The target is a cobalamin-binding protein from Chloroflexota.

Target sequence: MEISPEYQNLINAIENGDSQEGVSEAKKLNDSGHKIEDIFEKAIVPCLQDIGDRFSRLELFLPEMMEAADVVKAIHKEMESRLEAGQKVASSGKVVIGTVFGDIHDIGKNIVSSMLEVNGFEVYDLGINVSAQDFVRRARETDADIIAMSSLLTTSIPYMSDVIELLQSNENDRKRFKVLVGGGPMTPEAAKKIGSDGFGKDASDAVKQARALVTK

Starting binder: MDERRRRLIRRMRAELRAFIRRFRDMFPDDKPPSSSSSRFRRILKRVFLMLVAFARQRLQEFEEEE

Backbone model:
Amino acid sequence: MEISPEYQNLINAIENGDSQEGVSEAKKLNDSGHKIEDIFEKAIVPCLQDIGDRFSRLELFLPEMMEAADVVKAIHKEMESRLEAGQKVASSGKVVIGTVFGDIHDIGKNIVSSMLEVNGFEVYDLGINVSAQDFVRRARETDADIIAMSSLLTTSIPYMSDVIELLQSNENDRKRFKVLVGGGPMTPEAAKKIGSDGFGKDASDAVKQARALVTK
Amino acid sequence: MDERRRRLIRRMRAELRAFIRRFRDMFPDDKPPSSSSSRFRRILKRVFLMLVAFARQRLQEFEEEE
């Protein structure tokens, strides 16, 4: 994780379970000109994510995780009125995500969805067994930047092609919506062949690819 | 199994249940929002729900309470 010097004291307070110091550091950052949204999105949320991951791997135990979660709860409570002042959180982009028709596997998709949300994307999760028409309809309704499709079945890959073909039948849609694909049977070669704009080999890579797609 | 180990396991299970109760409902509603505050709040809620899920998994792994 990249450590910005300005957030170091805040991250240390969260990791050490020091609620008083965590609240104090968050207020200092905001008072010195850091947006509340940036403090949470760039420091607090990634810090909690890392703590939870370390807990799940038995590298960290419940007392530490509880204390860190309590620090963040305290910070959020103290800054809640500032968040309500109508400051807009910078969006990384809008993503419609689902598993394609004929596929009911959602574990990998749910991980990607959560990772995208933690990284600042607005995620509209369509669930499983999603038709091409539903992908496109929802993307239009939400004014999405990205249609993200997942599959764990090789036999479901042609349904990803169906979505891309449907977008191509309306030139405005193909320009509007970038297509990101992933899932166990998907390869970079197959993703390129069906005409997708990006390929995510895992949840972390999917976030990286999604970010690249919205800045183009 | 000795009594000290049983007491430790009961305490750990109680602490995991307390963690789950404390953070499961921290953000009780995703009101329809419009605003960036609402989206940010959803993201923070999802991170806390992830922590709760890890705590639930650990709770289920304690065999000696069966």

All structures and outcomes here were computed, and none was measured in an assay.

In the Leu44Phe/Arg58Gln variant, the binder's predicted hold on the target was far weaker than the starting design's. Both swaps were in the binder's second helix. Leu44 had nestled against target Phe40, Val72 and His76, while Arg58 had hydrogen-bonded to the backbone of target Phe55 and leaned on Phe55 and Leu58. A phenyl ring may have been too bulky at 44, or glutamine too short at 58, but the variant had no reliable placement on the target to show which.

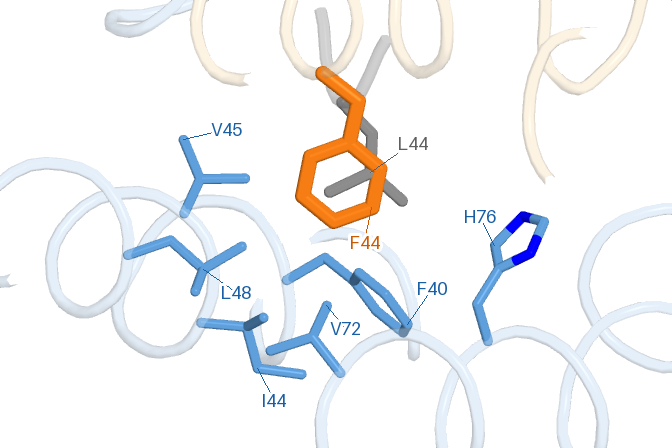
Leu44Phe overlaid on the earlier pose near target Phe40, Val72 and His76, with the old side chain gray, the new one orange and target residues blue. In every panel, a dashed line is a polar contact in that particular model; the description keeps to bonds found in a majority of the models.

Taken as a whole, the Phe27Leu/Ser36Leu/Val52Ile variant was predicted to bind much less tightly than the starting design. In the binder's loop, Phe27 had rested on target His76 and Ser36 had only grazed target Gln87. Val52, in the second helix, had no lasting contact. Losing the ring or making the loop greasier could have hurt, though no dependable complex emerged to check either idea.

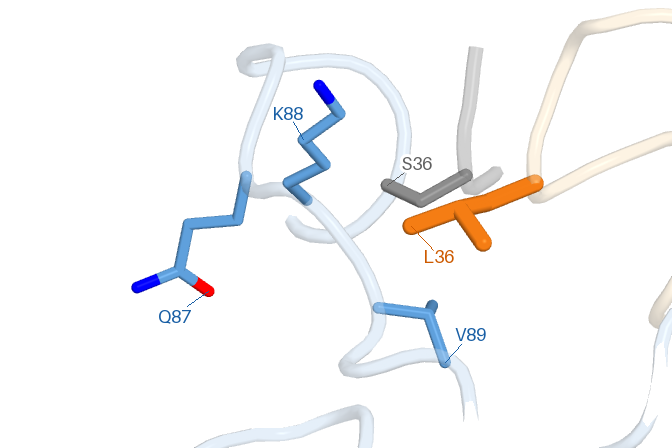
Ser36Leu overlaid on the earlier pose, beside target Gln87, Lys88 and Val89.

Predicted binding after Pro33Asn/Ser35Gly/Ala55Phe dropped sharply, with no settled binding position. Binder Pro33 and Ser35 had made no steady contact, but removing a proline and adding a glycine both tend to loosen a loop. Ala55, in the second helix, had just brushed the target's Phe55, where a large ring might not have fitted.

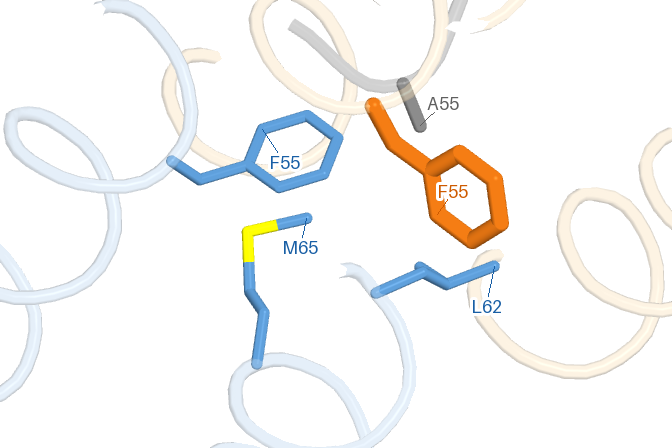
Ala55Phe overlaid on the earlier pose, near target Phe55, Leu62 and Met65.

With Arg46Tyr/Ala55Phe/Phe62Ile, the modelled hold was far weaker, and the binder's position was uncertain. Neither Arg46 nor Phe62 in its second helix had touched the target consistently, so lost contacts didn't explain this. Sharing Ala55Phe with the previous variant made that swap a suspect, without isolating it.

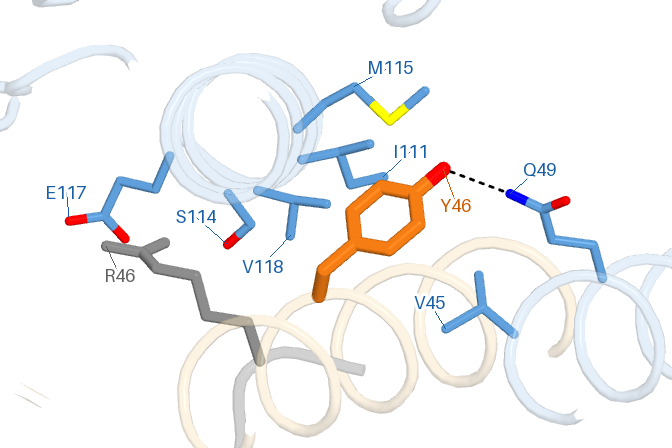
Arg46Tyr with target residues including Val45, Gln49 and Val118.

The Leu8Ala/Arg46Tyr variant was expected to bind much less tightly than the starting design, and it could not be placed convincingly. Neither Leu8, in the binder's first helix, nor Arg46 had been a steady part of the interface, so the contacts offered no explanation.

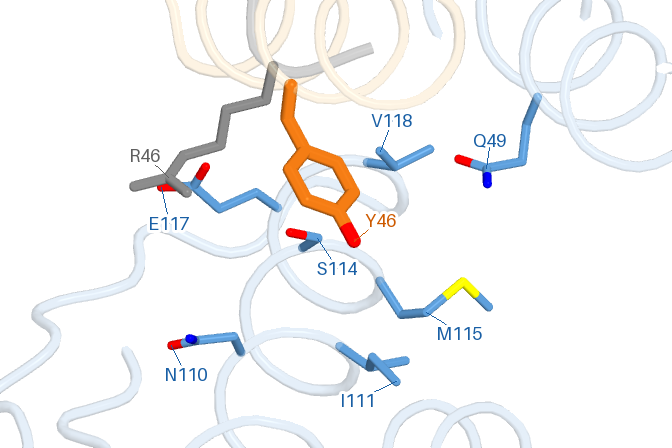
Arg46Tyr overlaid on the earlier pose, near target Gln49, Ser114 and Val118.

Computed binding after Met26Ile/Pro33Asn fell steeply, again without a credible complex. Met26, at the end of the binder's first helix, had lain against target Lys73. Isoleucine is shorter and branches near the backbone, so it may have missed that lysine's hydrocarbon stem. Losing the loop proline was another possible cause.

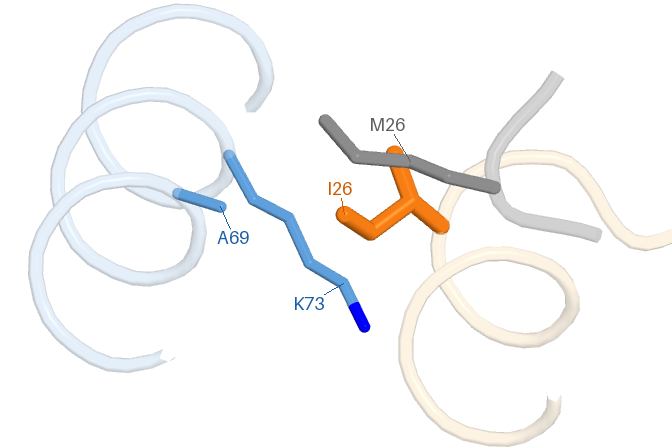
Met26Ile beside target Ala69 and Lys73.

In the Met26Asp/Arg39Met/Arg46Gln variant, the predicted grip was far weaker and the placement unreliable. Arg39, early in the binder's second helix, had formed a salt bridge with target Glu41, which methionine cannot do. Aspartate at 26 gave up the greasy surface that had met target Lys73, while Arg46 had no steady contact to lose. Together the swaps also made the binder less positive, plausibly a poor match for this acid-rich site.

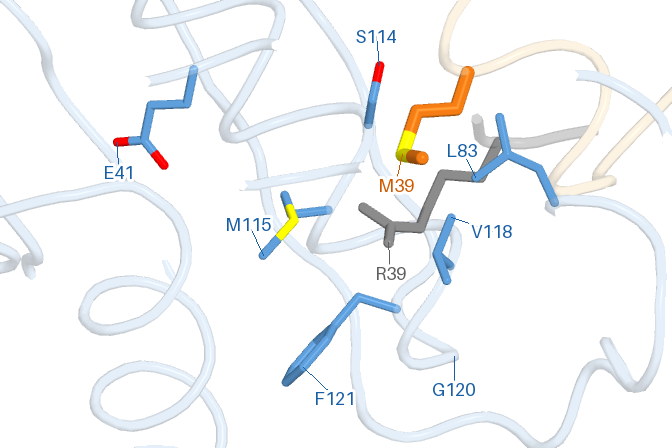
Arg39Met with target residues including Glu41, Leu83 and Val118.

The Arg39Tyr/Phe54Val variant was predicted to bind much less tightly than the starting design, and it found no clear seat. It gave up the charge that paired with target Glu41. It also shrank binder Phe54, whose ring had covered target Gly52, Phe55 and Ser56. Glycine leaves a shallow spot on a helix that a ring can fill and valine probably could not, so either loss might have mattered.

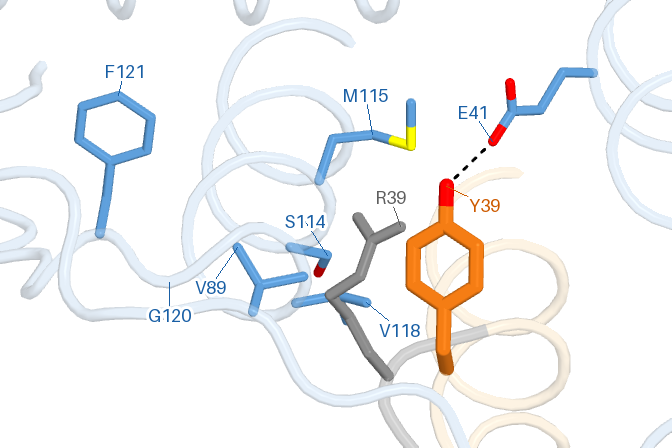
Arg39Tyr with target residues including Glu41, Val89 and Phe121.

Predicted binding after Phe23Leu/Ser38Pro/Phe48Tyr improved, making this the best design so far. Binder Phe23, in the first helix, had pressed against target Ala69, Asp70 and Lys73, whereas Leu23 only grazed Ala69. Binder Phe48 had met target Leu48, Ala69 and Val72, whereas Tyr48 kept no steady contact. Pro38 lightly touched target Val118, where the serine had made no lasting contact.

The swapped side chains thus touched less overall, but the binder shifted. Its Phe19 and Met26 reached target Ala69, its Ser37 hydrogen-bonded to target Glu37, and its Arg22 no longer sat close to the like charge of target Lys73. Binder Phe27 left target His76, and binder Phe54 left target Ser56. The benefit probably came from this reseating, perhaps helped by proline steadying the start of the second helix, though no single swap could be credited.

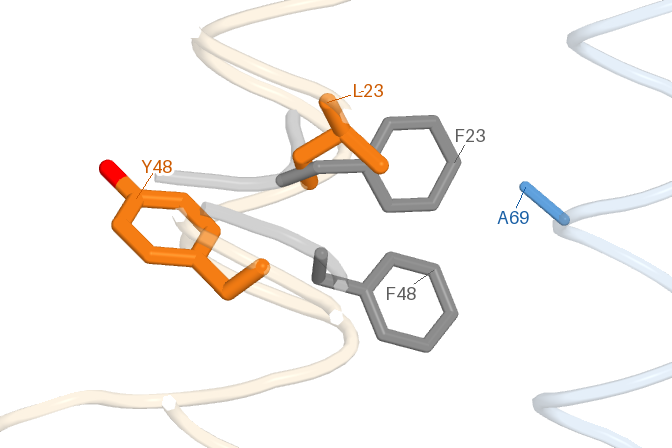
Phe23Leu/Phe48Tyr with target Ala69, the old binder overlaid on the new pose.

In the Met26Ile/Val47Ile/Ala55Phe variant, built on that new design, the modelled hold was far weaker and no trustworthy complex formed. Binder Met26 had been touching target Ala69 and Lys73, Val47 had met target Leu48, and Ala55 had skimmed target Phe55 and Met65. Both Met26Ile and Ala55Phe had featured in earlier losses, so this said little about the extra carbon at 47.

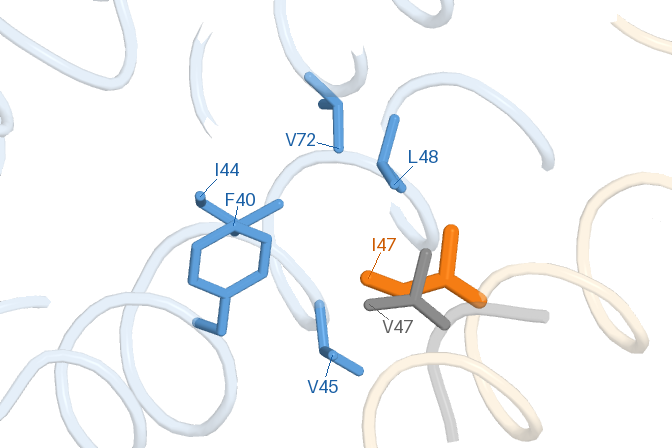
Val47Ile among target Phe40, Ile44, Val45, Leu48 and Val72.

Taken together, Arg39Ile/Ile43Thr/Arg58Lys was expected to bind much less tightly than the best design so far, and its position was unresolved. Binder Arg39 had by now been salt-bridging target Asp38 and Glu41, and Ile43 had sat against target Glu37, Phe40 and Glu41. Isoleucine removed the charge at 39, and threonine offered less nonpolar surface at 43. Lysine kept the charge at 58, but may not have reproduced arginine's hydrogen bonds to the backbone of target Phe55 and Ser56.

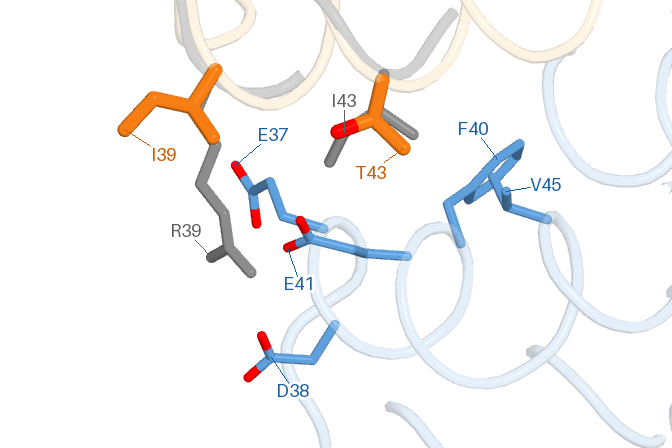
Arg39Ile/Ile43Thr overlaid on the earlier pose, near target Glu37, Asp38, Phe40 and Glu41.

Computed binding after Leu16Phe/Ile43Leu/Leu44Ala was greatly reduced, leaving no firm placement. Binder Leu16, in the first helix, had touched target Leu62, while Ile43 and Leu44 had both contacted target Phe40, with Leu44 also reaching His76. All the replacements were nonpolar, which suggested that shape mattered. Alanine could have left a gap at 44, though a poor fit at 16 or 43 was also possible.

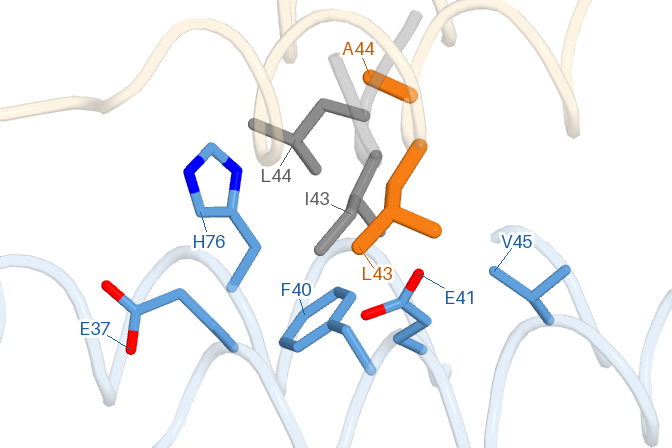
Ile43Leu/Leu44Ala overlaid on the earlier pose, near target Glu37, Phe40 and His76.

In the Arg46Tyr/Val47Ile/Gln57Lys variant, the predicted hold was stronger, and it became the best design so far. Binder Arg46 had only brushed target Glu41 and Val45, whereas Tyr46 settled against Val45. Binder Val47 had met target Leu48, and Ile47 extended that contact to Phe40 and Val45. Lys57 lost the glutamine's faint touch on target Ser56. The binder shifted again, bringing its Met26 against target Asp70.

Fuller coverage of the target's hydrophobic patch was the likeliest reason. Both Arg46Tyr and Val47Ile had appeared in variants that fared badly, so their value may have depended on the pose or the accompanying swaps.

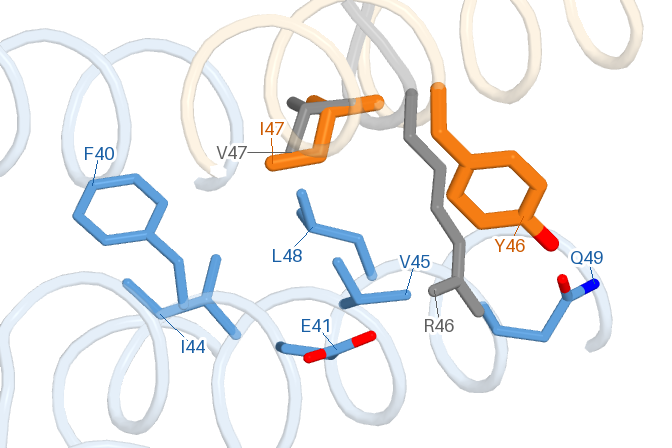
Val47Ile/Arg46Tyr with target residues including Phe40, Val45 and Leu48.

The Ser37Asp/Ile43Val/Ile47Val variant was predicted to bind much less tightly than that design, with no well-defined complex. Ser37 in the binder's loop had hydrogen-bonded to target Glu37, which an aspartate would tend to repel. The valines each removed a carbon from side chains touching target Phe40. Valine at 47 had been workable earlier, so that reversal seemed unlikely to explain the whole drop.

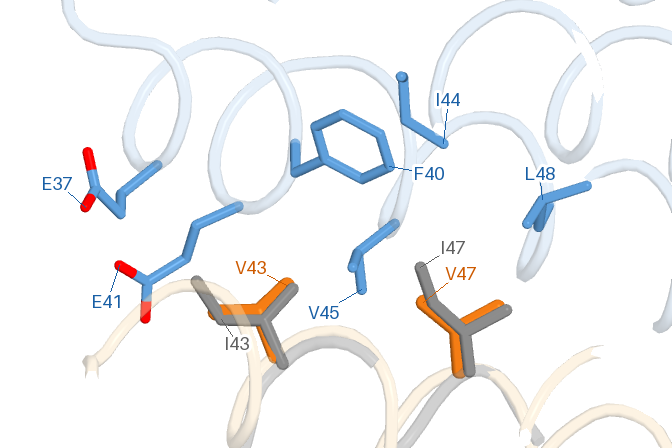
Ile43Val/Ile47Val overlaid on the earlier pose, near target Phe40, Val45 and Leu48.

Modelled binding after Leu44Tyr/Ile47Tyr fell a long way, and the binder had no dependable position. Its Leu44 had fitted against target Phe40 and His76, and its Ile47 against target Phe40, Val45 and Leu48. Neighboring tyrosines may have overfilled this patch or buried their hydroxyls without partners.

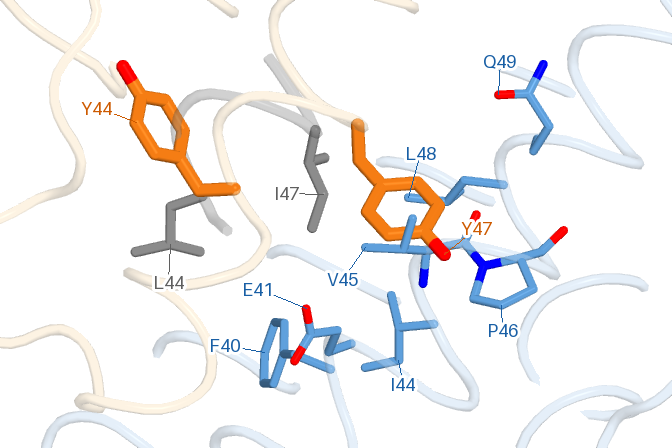
Ile47Tyr/Leu44Tyr overlaid on the earlier pose, near target Phe40, Val45 and Leu48.

In the Arg22Tyr/Met26Trp variant, the computed hold was stronger, giving a new best design so far. Binder Arg22 had formed a salt bridge with target Asp70. Tyr22 hydrogen-bonded to the same aspartate and also lay against target Lys73. Binder Met26 had touched target Ala69, Asp70 and Lys73, whereas Trp26 spread over Val72, Lys73 and His76 and hydrogen-bonded to His76. In the loop, binder Pro33 picked up target Val123.

These rings apparently suited a mixed surface, since each could cover the lysine's stem while offering a polar group to a neighbor. Because they arrived together, their shares could not be separated.

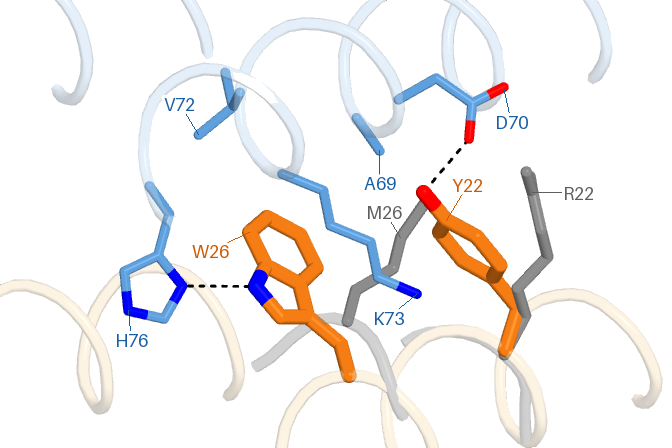
Met26Trp/Arg22Tyr near target Asp70, Val72, Lys73 and His76, the old binder overlaid on the new pose.

The Ser35Gly/Ala55Phe/Glu66Leu variant was expected to bind much less tightly than the best design so far, and it could not be reliably positioned. Binder Ser35 had barely reached target Glu84 and Gln87, and neither Ala55 nor the terminal Glu66 had a steady contact, so the contacts didn't account for it. Every variant with Ala55Phe had fared badly, although always alongside other swaps.

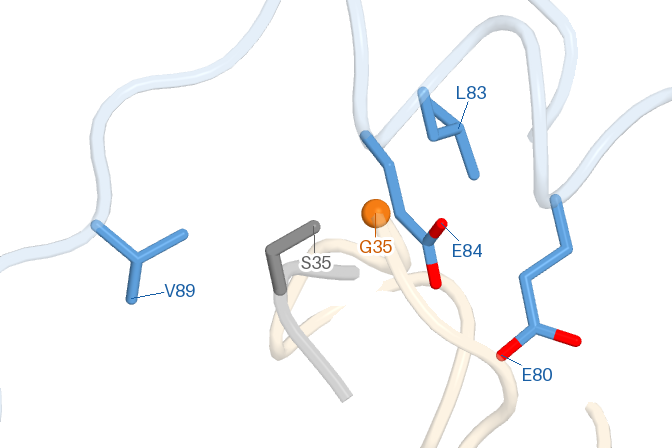
Ser35Gly overlaid on the earlier pose, near target Glu80, Leu83, Glu84 and Val89.

The best design overall was the Arg22Tyr/Met26Trp variant, which also carried Phe23Leu/Ser38Pro/Phe48Tyr and Arg46Tyr/Val47Ile/Gln57Lys. It was predicted to bind far better than the starting design, and its interface was modelled with confidence.

Final binder: MDERRRRLIRRMRAELRAFIRYLRDWFPDDKPPSSSSPRFRRILKYIYLMLVAFARKRLQEFEEEE

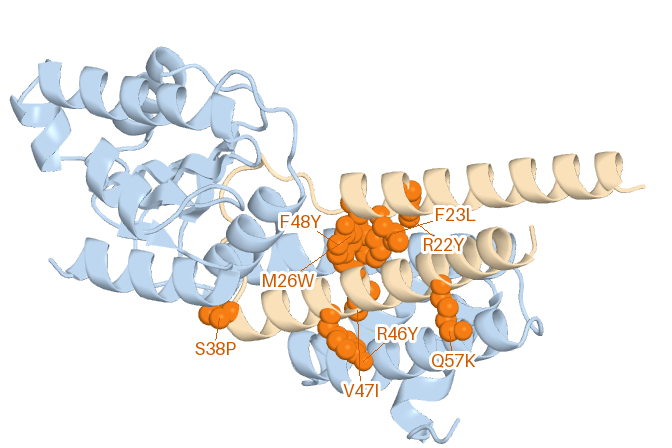
The final complex, with the target pale blue, the binder pale orange and side chains that differ from the start as orange spheres.

For this target, the predictions favored a hydrophobic stripe along the binder's second helix. Phe40, Ile43, Leu44 and Ile47 surrounded target Phe40, with Tyr46 on target Val45, Met50 on target Leu48 and Gln49, and Phe54 on target Gly52, Phe55 and Met65. On the first helix, they favored nonpolar Leu16 and Phe19 around target Leu62, and hydrogen-bonding aromatics at 22 and 26 for target Asp70, Lys73 and His76.

Around that core, the favored binder had Arg39 pairing with target Asp38 and Glu41, Arg41 bonding to the backbone of target Glu117, and Arg58 to that of target Phe55 and Ser56. In its loop, Ser37 bonded to target Glu37, and Pro33 lay along the target strand from Glu122 to Tyr124.

The predictions disfavored variants that replaced binder Arg39, Arg58 or Pro33, altered Ile43 or Leu44, shrank Phe54, or introduced isoleucine or aspartate at 26, glycine at 35, aspartate at 37, tyrosine at 47 or phenylalanine at 55. Since every variant combined swaps, these were patterns to be wary of, with no single swap shown to be the cause.